Substitutions in a minibinder against an MtnX-like phosphatase

The starting design is a 66-residue minibinder that has no reliably modelled position on its target, an MtnX-like HAD-IB family phosphatase from a Chloroflexota bacterium. None of these binders has been made or assayed; all structures and effects on binding are computed.

Target sequence: MTPAIFIDFDGTIVPYDVEFEIFKKFGGEDKAGDVVARWERKELNVPERLTLGFTALREAGVKKSQLDKFLKEVPLDPSFPAFLDFLHRQNWQHAILSDGLVWYIEGVFKKHKLDLPLIISNDIDFENNWRLSFPHHNGDCSSCRQCAACKRYPIREAKAWSDLVVLITDGRADRWAAIECDVVFAKEPLLSTLKLWKKPRKVFAFENFEDVEKELTKLGGG

Starting design: MARPPYYEVTVPADELARRLGLRPAEHVRNGSGPMWFLRENRDGREYVTFYFRTEADAERFAARLR

Folding the sequences together gives this model.
């Protein structure tokens, strides 16, 4: 059995959207904080949201060191370190699959002294005027044109070599990636959507990673 | 954790197909081959990045492309 395990970050490994918390804490009402409101009004796609938000922080004089200090305050689900150890013991391939930024995902992992997995996400270059880049952007996806990092694309590619593609996510935006997987662990409202669609064939609720490990152990069938 | 757990080899997809004759997924395996691959688009050109657990495996693979 050759699993490919994809794990969302914001709202899944950590309890909130780290990008939005950064914008709220450092952005002020006039600039980066406004980006969250514009996103909620559907005026921005994800590349625009990231670019406008981080540009506004830079122009306001926010330093990377302040953001790095904030990352030290971000908690993660206390069941996740044991789950990561489980994946390593099984020798199962896994990646973080996120429409956030590699930089803050790495920062949270480092704070909690976790080995870094493969991270499929977006990049920021603080050394080059905080320039954003989107190496996983898929401009042809009619369902995901709003995303910076397309989640369907790496899932489809994994199916070419994996016999068990798993997605673990809390986010309703992931519904299009989820229906391409073999197994999904989901929270509401995504969970109900996938059950209504009857795709994928195996959809499980989860509250934490102990629930996920339990079900994956059953699928590994020893 | 000073660096990623993976070593990378990136190659244009058309050059990969021309030189090695296999689809990217056919290169993926546990052991001495790449453990993962991603397709990336850069300025309208498709690239394949292969990920390896060791630098030696990445170098051996890259040598086949030279």
């Amino acid at each position: 059995m050759t699993p490919a395990i994809f794990i969302d970050f914001d709202g899944t490994i950590v309890p909130y959207d780290v990008e939005f918390e950064i914008f709220k804490k450092f952005g002020g009402e006039d600039k980066a904080g406004d980006v969250v409101a514009r996103w909620e009004r559907k005026e921005l796609n994800v590349p625009e949201r990231l670019t406008l938000g981080f540009t506004a922080l830079r122009e306001a004089g926010v330093k990377k060191s302040q953001l790095d200090k904030f990352l030290k305050e971000v908690p993660l689900d206390p069941s996740f370190p044991a789950f990561l150890d489980f994946l390593h013991r099984q020798n199962w391939q896994h990646a973080i699959l996120s429409d956030g930024l590699v930089w803050y995902i790495e920062g949270v992992f480092k704070k909690h002294k976790l080995d870094l997995p493969l991270i499929i996400s977006n990049d920021i270059d603080f050394e080059n005027n905080w320039r954003l880049s989107f190496p996983h952007h898929n401009g042809d996806c009619s369902s995901c044109r709003q995303c910076a990092a397309c989640k369907r694309y790496p899932i489809r590619e994994a199916k070419a070599w994996s016999d068990l593609v798993v997605l673990i996510t809390d986010g309703r935006a992931d519904r299009w990636a989820a229906i391409e997987c073999d197994v999904v662990f989901a929270k509401e409202p995504l969970l109900s959507t996938l059950k209504l669609w009857k795709k994928p064939r195996k959809v499980f609720a989860f509250e934490n990673f102990e629930d996920v490990e339990k079900e994956l152990t059953k699928l590994g069938g020893g | 954790m000073a660096r990623p757990p993976y070593y990378e080899v990136t190659v244009p997809a058309d050059e990969l197909a021309r030189r090695l004759g296999l689809r990217p997924a056919e290169h993926v395996r546990n052991g001495s081959g790449p453990m993962w691959f991603l397709r990336e688009n850069r300025d309208g050109r498709e690239y394949v990045t292969f990920y390896f657990r060791t630098e030696a495996d990445a170098e051996r693979f890259a040598a086949r492309l030279r």

Each mutant is built on and compared with the baseline, the best design up to that point. Substituted residues always belong to the binder.

Mutant 1. Isoleucine in place of Trp36, in the second strand, is computed to be unfavorable. A broad aromatic ring gives way to a smaller, branched side chain. Neither design can be placed on the target with confidence, so contacts cannot explain the difference. Trp36 stays.

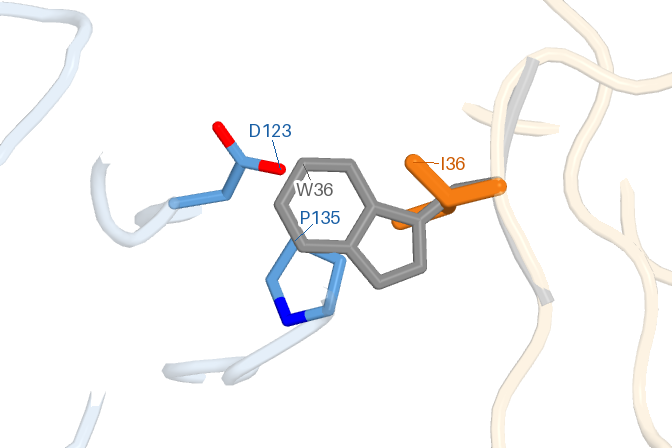
Isoleucine (orange) in place of Trp36 (gray), with target Asp123 and Pro135 (blue) and the old binder overlaid on the new pose. Here and below, any dashes link polar atoms that lie close in one sampled model; some don't hold up in repeat predictions, and the text doesn't count them.

Mutant 2. With glutamate in place of Tyr6, in the N-terminal loop, predicted binding is weaker. The substitution trades an aromatic ring for a negative charge, but the binding mode remains uncertain and offers no structural explanation. Tyr6 is retained.

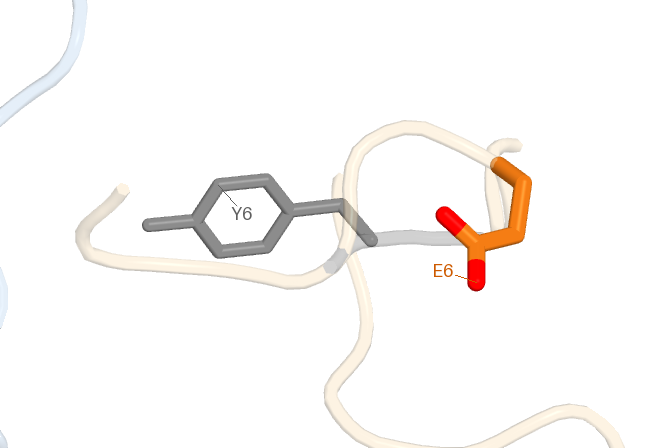
Glutamate in place of Tyr6, with the old binder overlaid on the new pose and no target residue near enough to draw.

Mutant 3. Threonine in place of Pro5, in the same loop, is predicted to be highly beneficial, and this mutant becomes the baseline. The binder now takes up a defined position, although Thr5 itself makes no consistent contact with the target. The benefit may be indirect: replacing proline frees the backbone and restores an amide hydrogen, which could help the loop lie along the target.

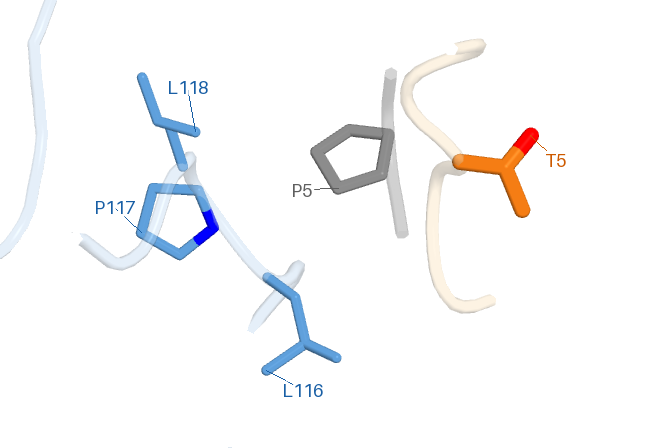
Threonine in place of Pro5, with target Leu116, Pro117 and Leu118.

Mutant 4. Glutamine in place of the neighboring loop residue Pro4 is predicted to be neutral. Both side chains only graze target Leu116, so removing the proline ring seems to achieve little by itself here. The baseline is unchanged.

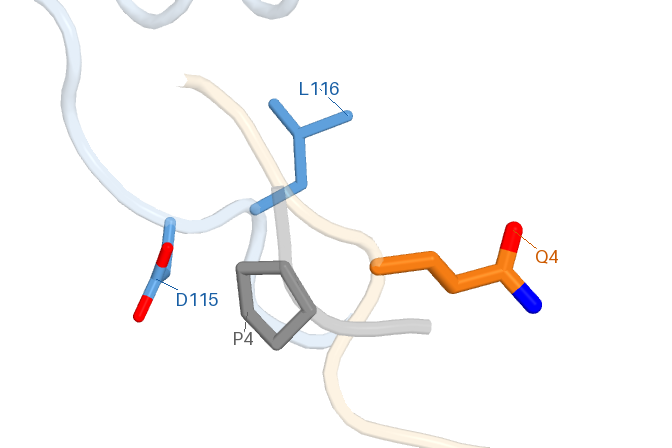
Glutamine in place of Pro4, with target Asp115 and Leu116.

Mutant 5. Isoleucine in place of Pro4, together with tryptophan in place of Arg29 in the second helix, is computed to be strongly unfavorable. In the baseline, Pro4 brushes target Leu116, while Arg29 hydrogen-bonds to the backbone of target Ala160 and rests against target Trp161. The mutant no longer docks reliably and is discarded. Loss of the arginine contacts is a plausible cause, but the two substitutions cannot be separated.

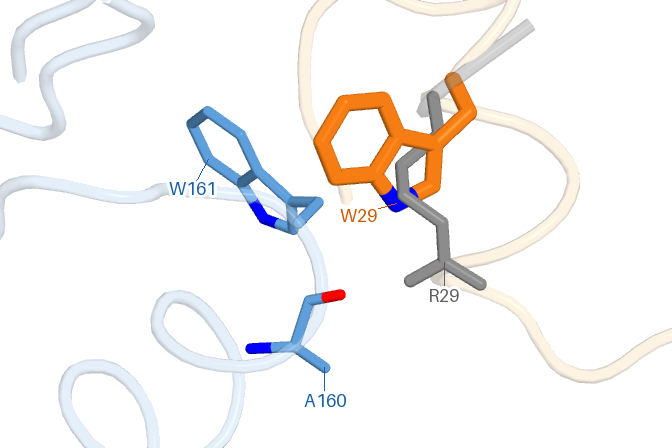
Tryptophan in place of Arg29, overlaid on the earlier pose, with target Ala160 and Trp161.

Mutant 6. With arginine in place of Pro4, the design is expected to be a stronger binder and becomes the baseline. Arg4 lies against target Leu116, which proline scarcely reaches. Its long aliphatic stem probably supplies this packing, and its positive charge may suit the nearby acidic target residues Glu106 and Asp115.

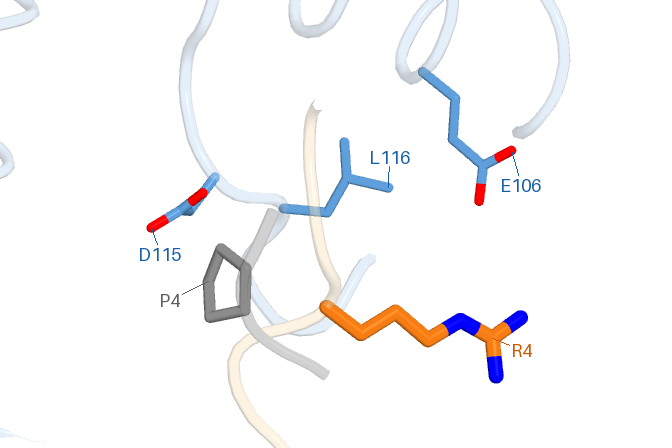
Arginine in place of Pro4, with target Glu106, Asp115 and Leu116.

Mutant 7. Glutamine in place of Met35, in the second strand, leaves predicted binding about the same. Both residues sit against target Gln93, and the new amide adds a hydrogen bond to it. An exposed hydrogen bond competes with water, which may be why it brings no clear gain. The baseline keeps Met35.

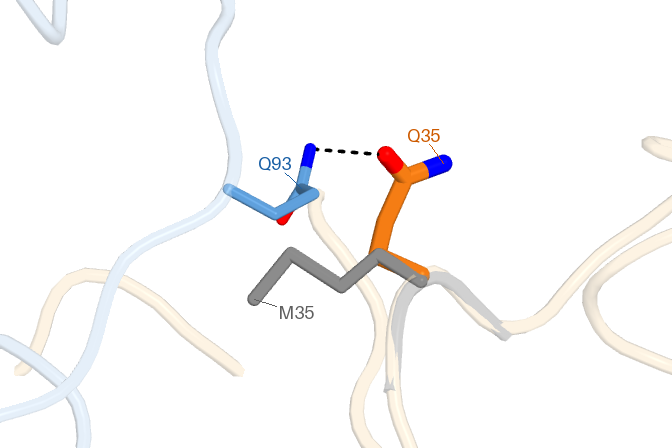
Glutamine in place of Met35, with target Gln93.

Mutant 8. Glutamine in place of Met35, now combined with valine in place of Leu38 on the same strand, is computed to be favorable. Gln35 again hydrogen-bonds to target Gln93. Val38 keeps leucine's contacts with target Ile120 and His136 but gives up the one with target Leu118. Since Gln35 alone is neutral, the gain probably comes from valine or from the pairing. A compact, β-branched residue suits a strand and may fit better despite touching less. Both substitutions are carried forward.

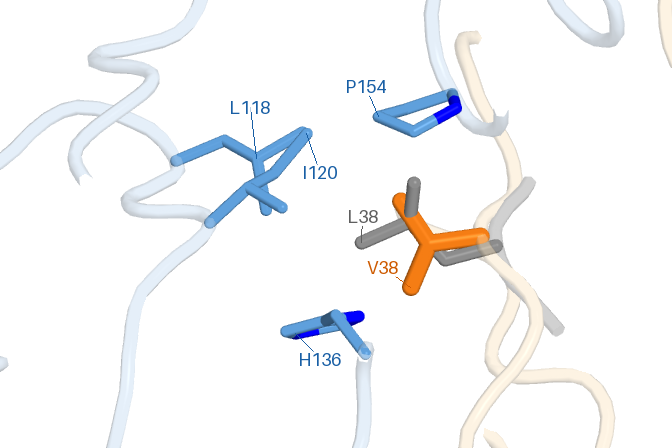
Valine in place of Leu38, with target Leu118, Ile120, His136 and Pro154.

Mutant 9. Phenylalanine in place of Gln35 is predicted to be neutral and is not adopted. The ring still leans on target Gln93, but the hydrogen bond is gone. Together with mutant 7, this suggests that the bond contributes little and that the position accepts polar and nonpolar residues alike.

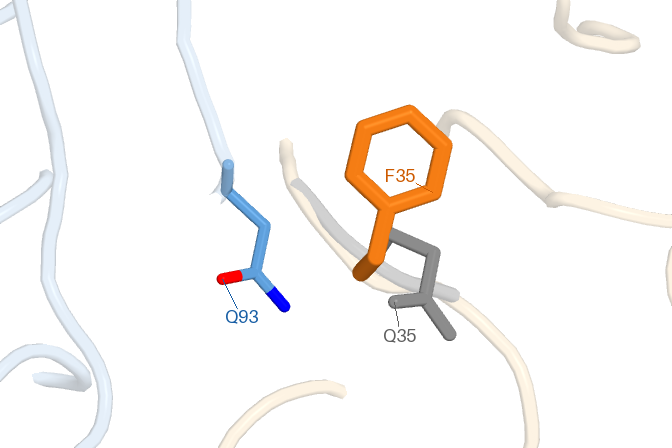
Phenylalanine in place of Gln35, with target Gln93.

Mutant 10. With glutamate in place of Arg4, predicted binding is much weaker. In the current baseline, Arg4 forms a salt bridge with target Glu106 as well as packing against target Leu116. Glu4 instead hydrogen-bonds to target His94 and contacts target Asp115, partly through a backbone hydrogen bond. Its neighbors also lose contacts: Ala2 with target Lys110, Arg3 with the backbone of target Leu116, and Thr5 with target Asp115. Repulsion from the acidic patch probably displaces the loop, and Arg4 is kept.

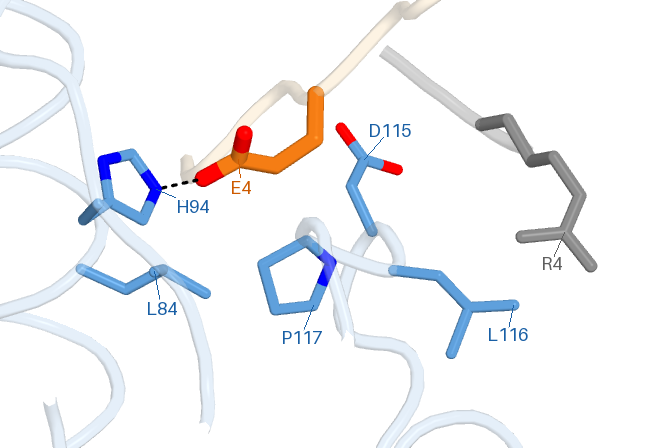
Glutamate in place of Arg4, with target Leu84, His94, Asp115, Leu116 and Pro117 and the old binder overlaid on the new pose.

Mutant 11. Leucine in place of Arg39 in the second strand, with methionine in place of Tyr51 in the third, is predicted to be severely deleterious. Arg39 forms a salt bridge with target Glu157, lies against target Tyr153 and makes a backbone hydrogen bond to target His136, while Tyr51 contacts target Leu118. The mutant has no dependable binding mode and is set aside. Leucine cannot replace the charge, nor methionine the ring, but the share of each in the loss is unknown.

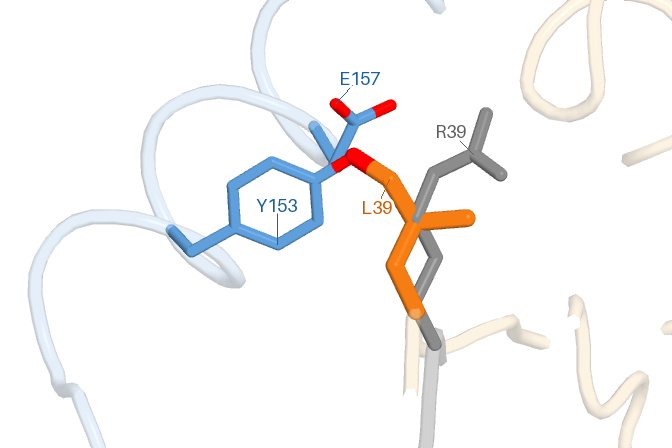
Leucine in place of Arg39, with target Tyr153 and Glu157.

Mutant 12. Proline in place of both Arg4 and Thr5 restores the starting loop and is expected to give a weaker binder. In this baseline, Thr5 touches target Asp115 and hydrogen-bonds to the backbone of target Leu116 through both its main chain and its side chain. Neither proline holds a steady contact. Ala2 leaves target Lys110, and Arg3 loses its backbone bond to target Leu116 while gaining a contact with target His88. Proline is rigid and cannot donate a hydrogen bond, which probably prevents the backbones from pairing. The baseline stands.

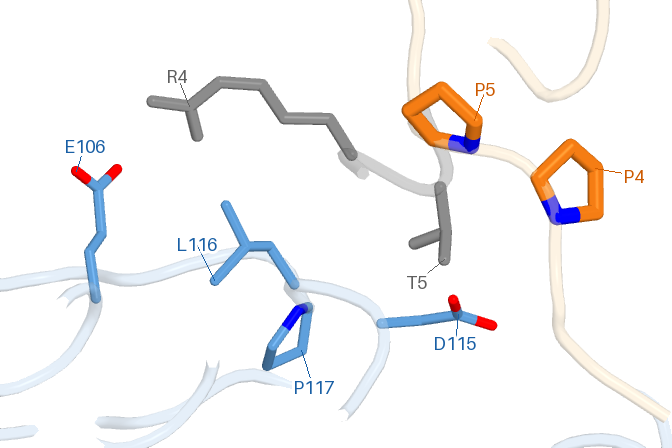
Prolines in place of Arg4 and Thr5, with target Glu106, Asp115, Leu116 and Pro117.

Mutant 13. Alanine in place of Trp36 is computed to be highly unfavorable. The tryptophan nestles among target Ala4, Phe6, Gln93, His94, Ala95, Leu118 and Trp161, and without it the binder cannot be placed confidently. A methyl group would leave this largely nonpolar pocket unfilled, suggesting that Trp36 is a principal anchor. It is retained.

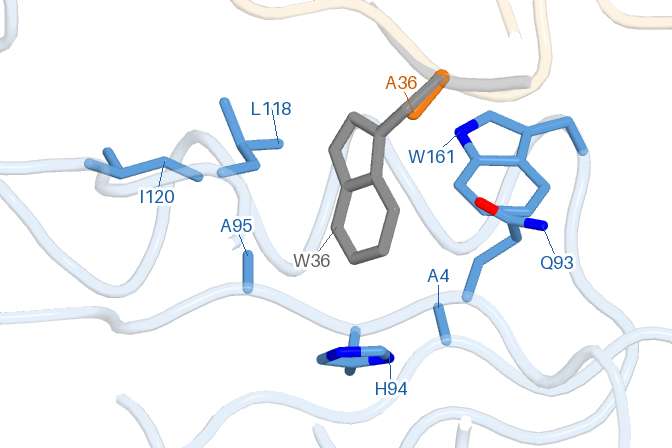
Alanine in place of Trp36, overlaid on the earlier pose, with target Ala4, Gln93, His94, Ala95, Leu118, Ile120 and Trp161.

Mutant 14. With leucine in place of Phe37, next along the second strand, the design is expected to be a far weaker binder. Phenylalanine spans target Glu157 and Trp161, whereas leucine reaches only Glu157. The missing contact between aromatic rings is the likely cost, and Phe37 stays.

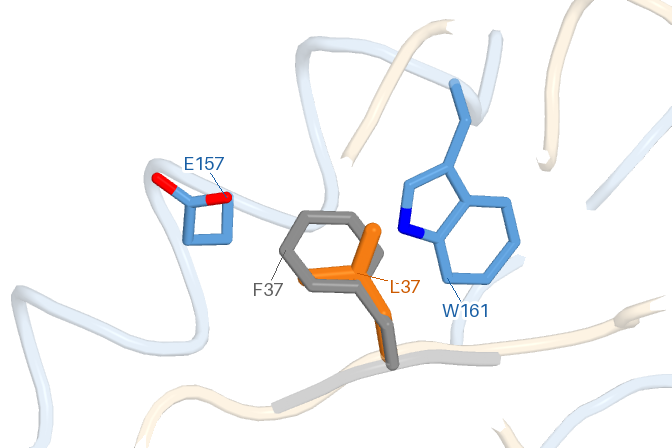
Leucine in place of Phe37, with target Glu157 and Trp161.

Mutant 15. Isoleucine in place of Phe37 is predicted to be strongly deleterious and is not kept. It misses target Trp161 and only skims target Glu157, while binder Glu40 loses its contact with target Pro135. Neither hydrophobicity nor a preference for strands appears to make up for the reach and flat face of the ring.

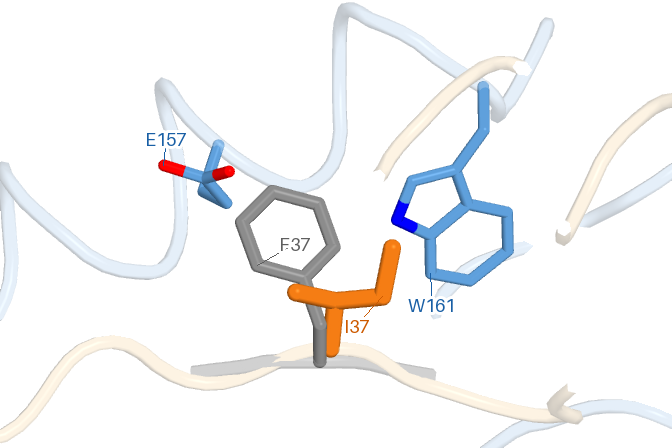
Isoleucine in place of Phe37, with target Glu157 and Trp161.

Mutant 16. Lysine in place of Arg4 is computed to be neutral, and arginine remains. Lysine preserves the packing against target Leu116 but not the salt bridge with target Glu106. A long, positively charged side chain therefore seems sufficient, even without that particular ion pair.

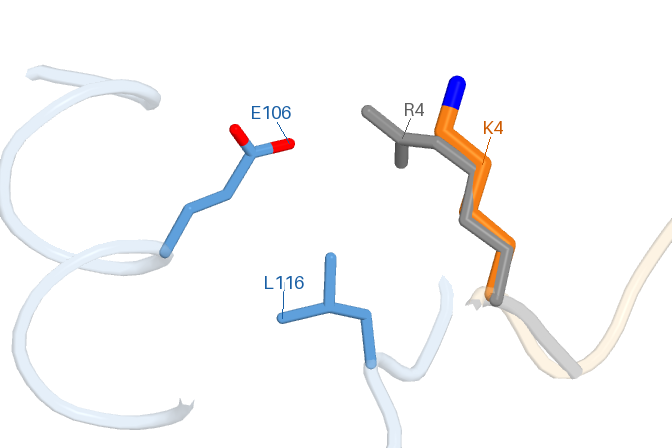
Lysine in place of Arg4, with target Glu106 and Leu116.

Mutant 17. With asparagine in place of Arg4, predicted binding is weaker, so the baseline is retained. The short, uncharged side chain forms no salt bridge with target Glu106 and hardly meets target Leu116. Given the lysine result, lost packing or lost charge is a likelier cause than the broken salt bridge itself.

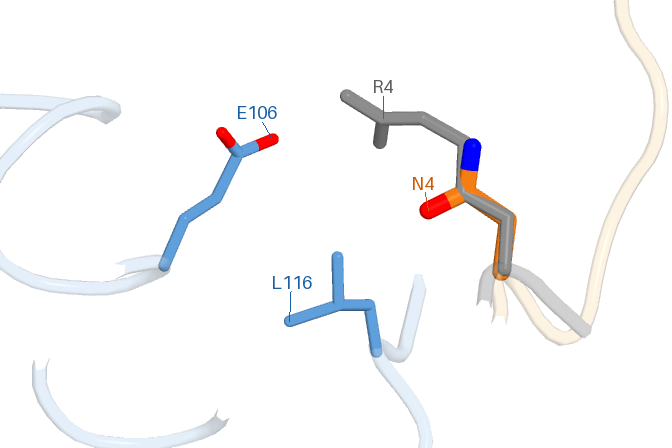
Asparagine in place of Arg4, with target Glu106 and Leu116.

The best design overall is mutant 8, which carries arginine in place of Pro4, threonine in place of Pro5, glutamine in place of Met35 and valine in place of Leu38. Its interface is modelled with confidence, and it is expected to be a much stronger binder than the starting design.

Final design: MARRTYYEVTVPADELARRLGLRPAEHVRNGSGPQWFVRENRDGREYVTFYFRTEADAERFAARLR

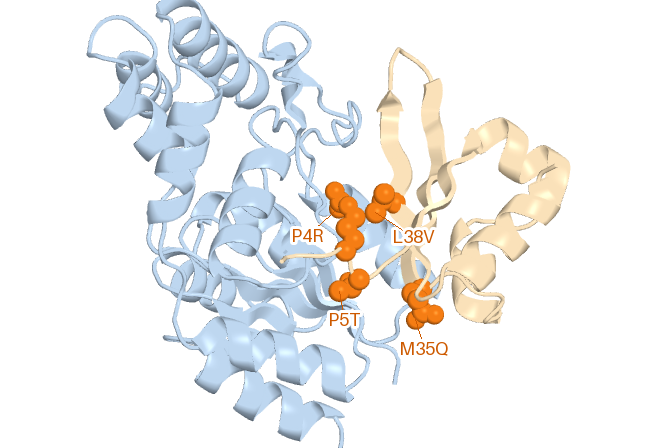
The final complex, with the target in pale blue, the binder in pale orange and side chains that differ from the start as orange spheres.

Against this target, the predictions favor a binder that presents two aromatic residues from its second strand: tryptophan at position 36 for the pocket around target Phe6, Ala95 and Leu118, and phenylalanine at 37 against target Trp161. Valine appears to suit position 38, at least alongside Gln35, while position 35 accepts methionine, glutamine or phenylalanine. The N-terminal loop provides a further attachment by pairing with the backbone of target Leu116, and does best with threonine at 5 and a long, positive side chain, arginine or lysine, at 4. Binder Arg29, Arg39 and Tyr51 seem worth preserving, although the evidence comes only from double substitutions. The predictions disfavor aliphatic replacements at 36 or 37, proline at 5, and an acidic or short side chain at 4.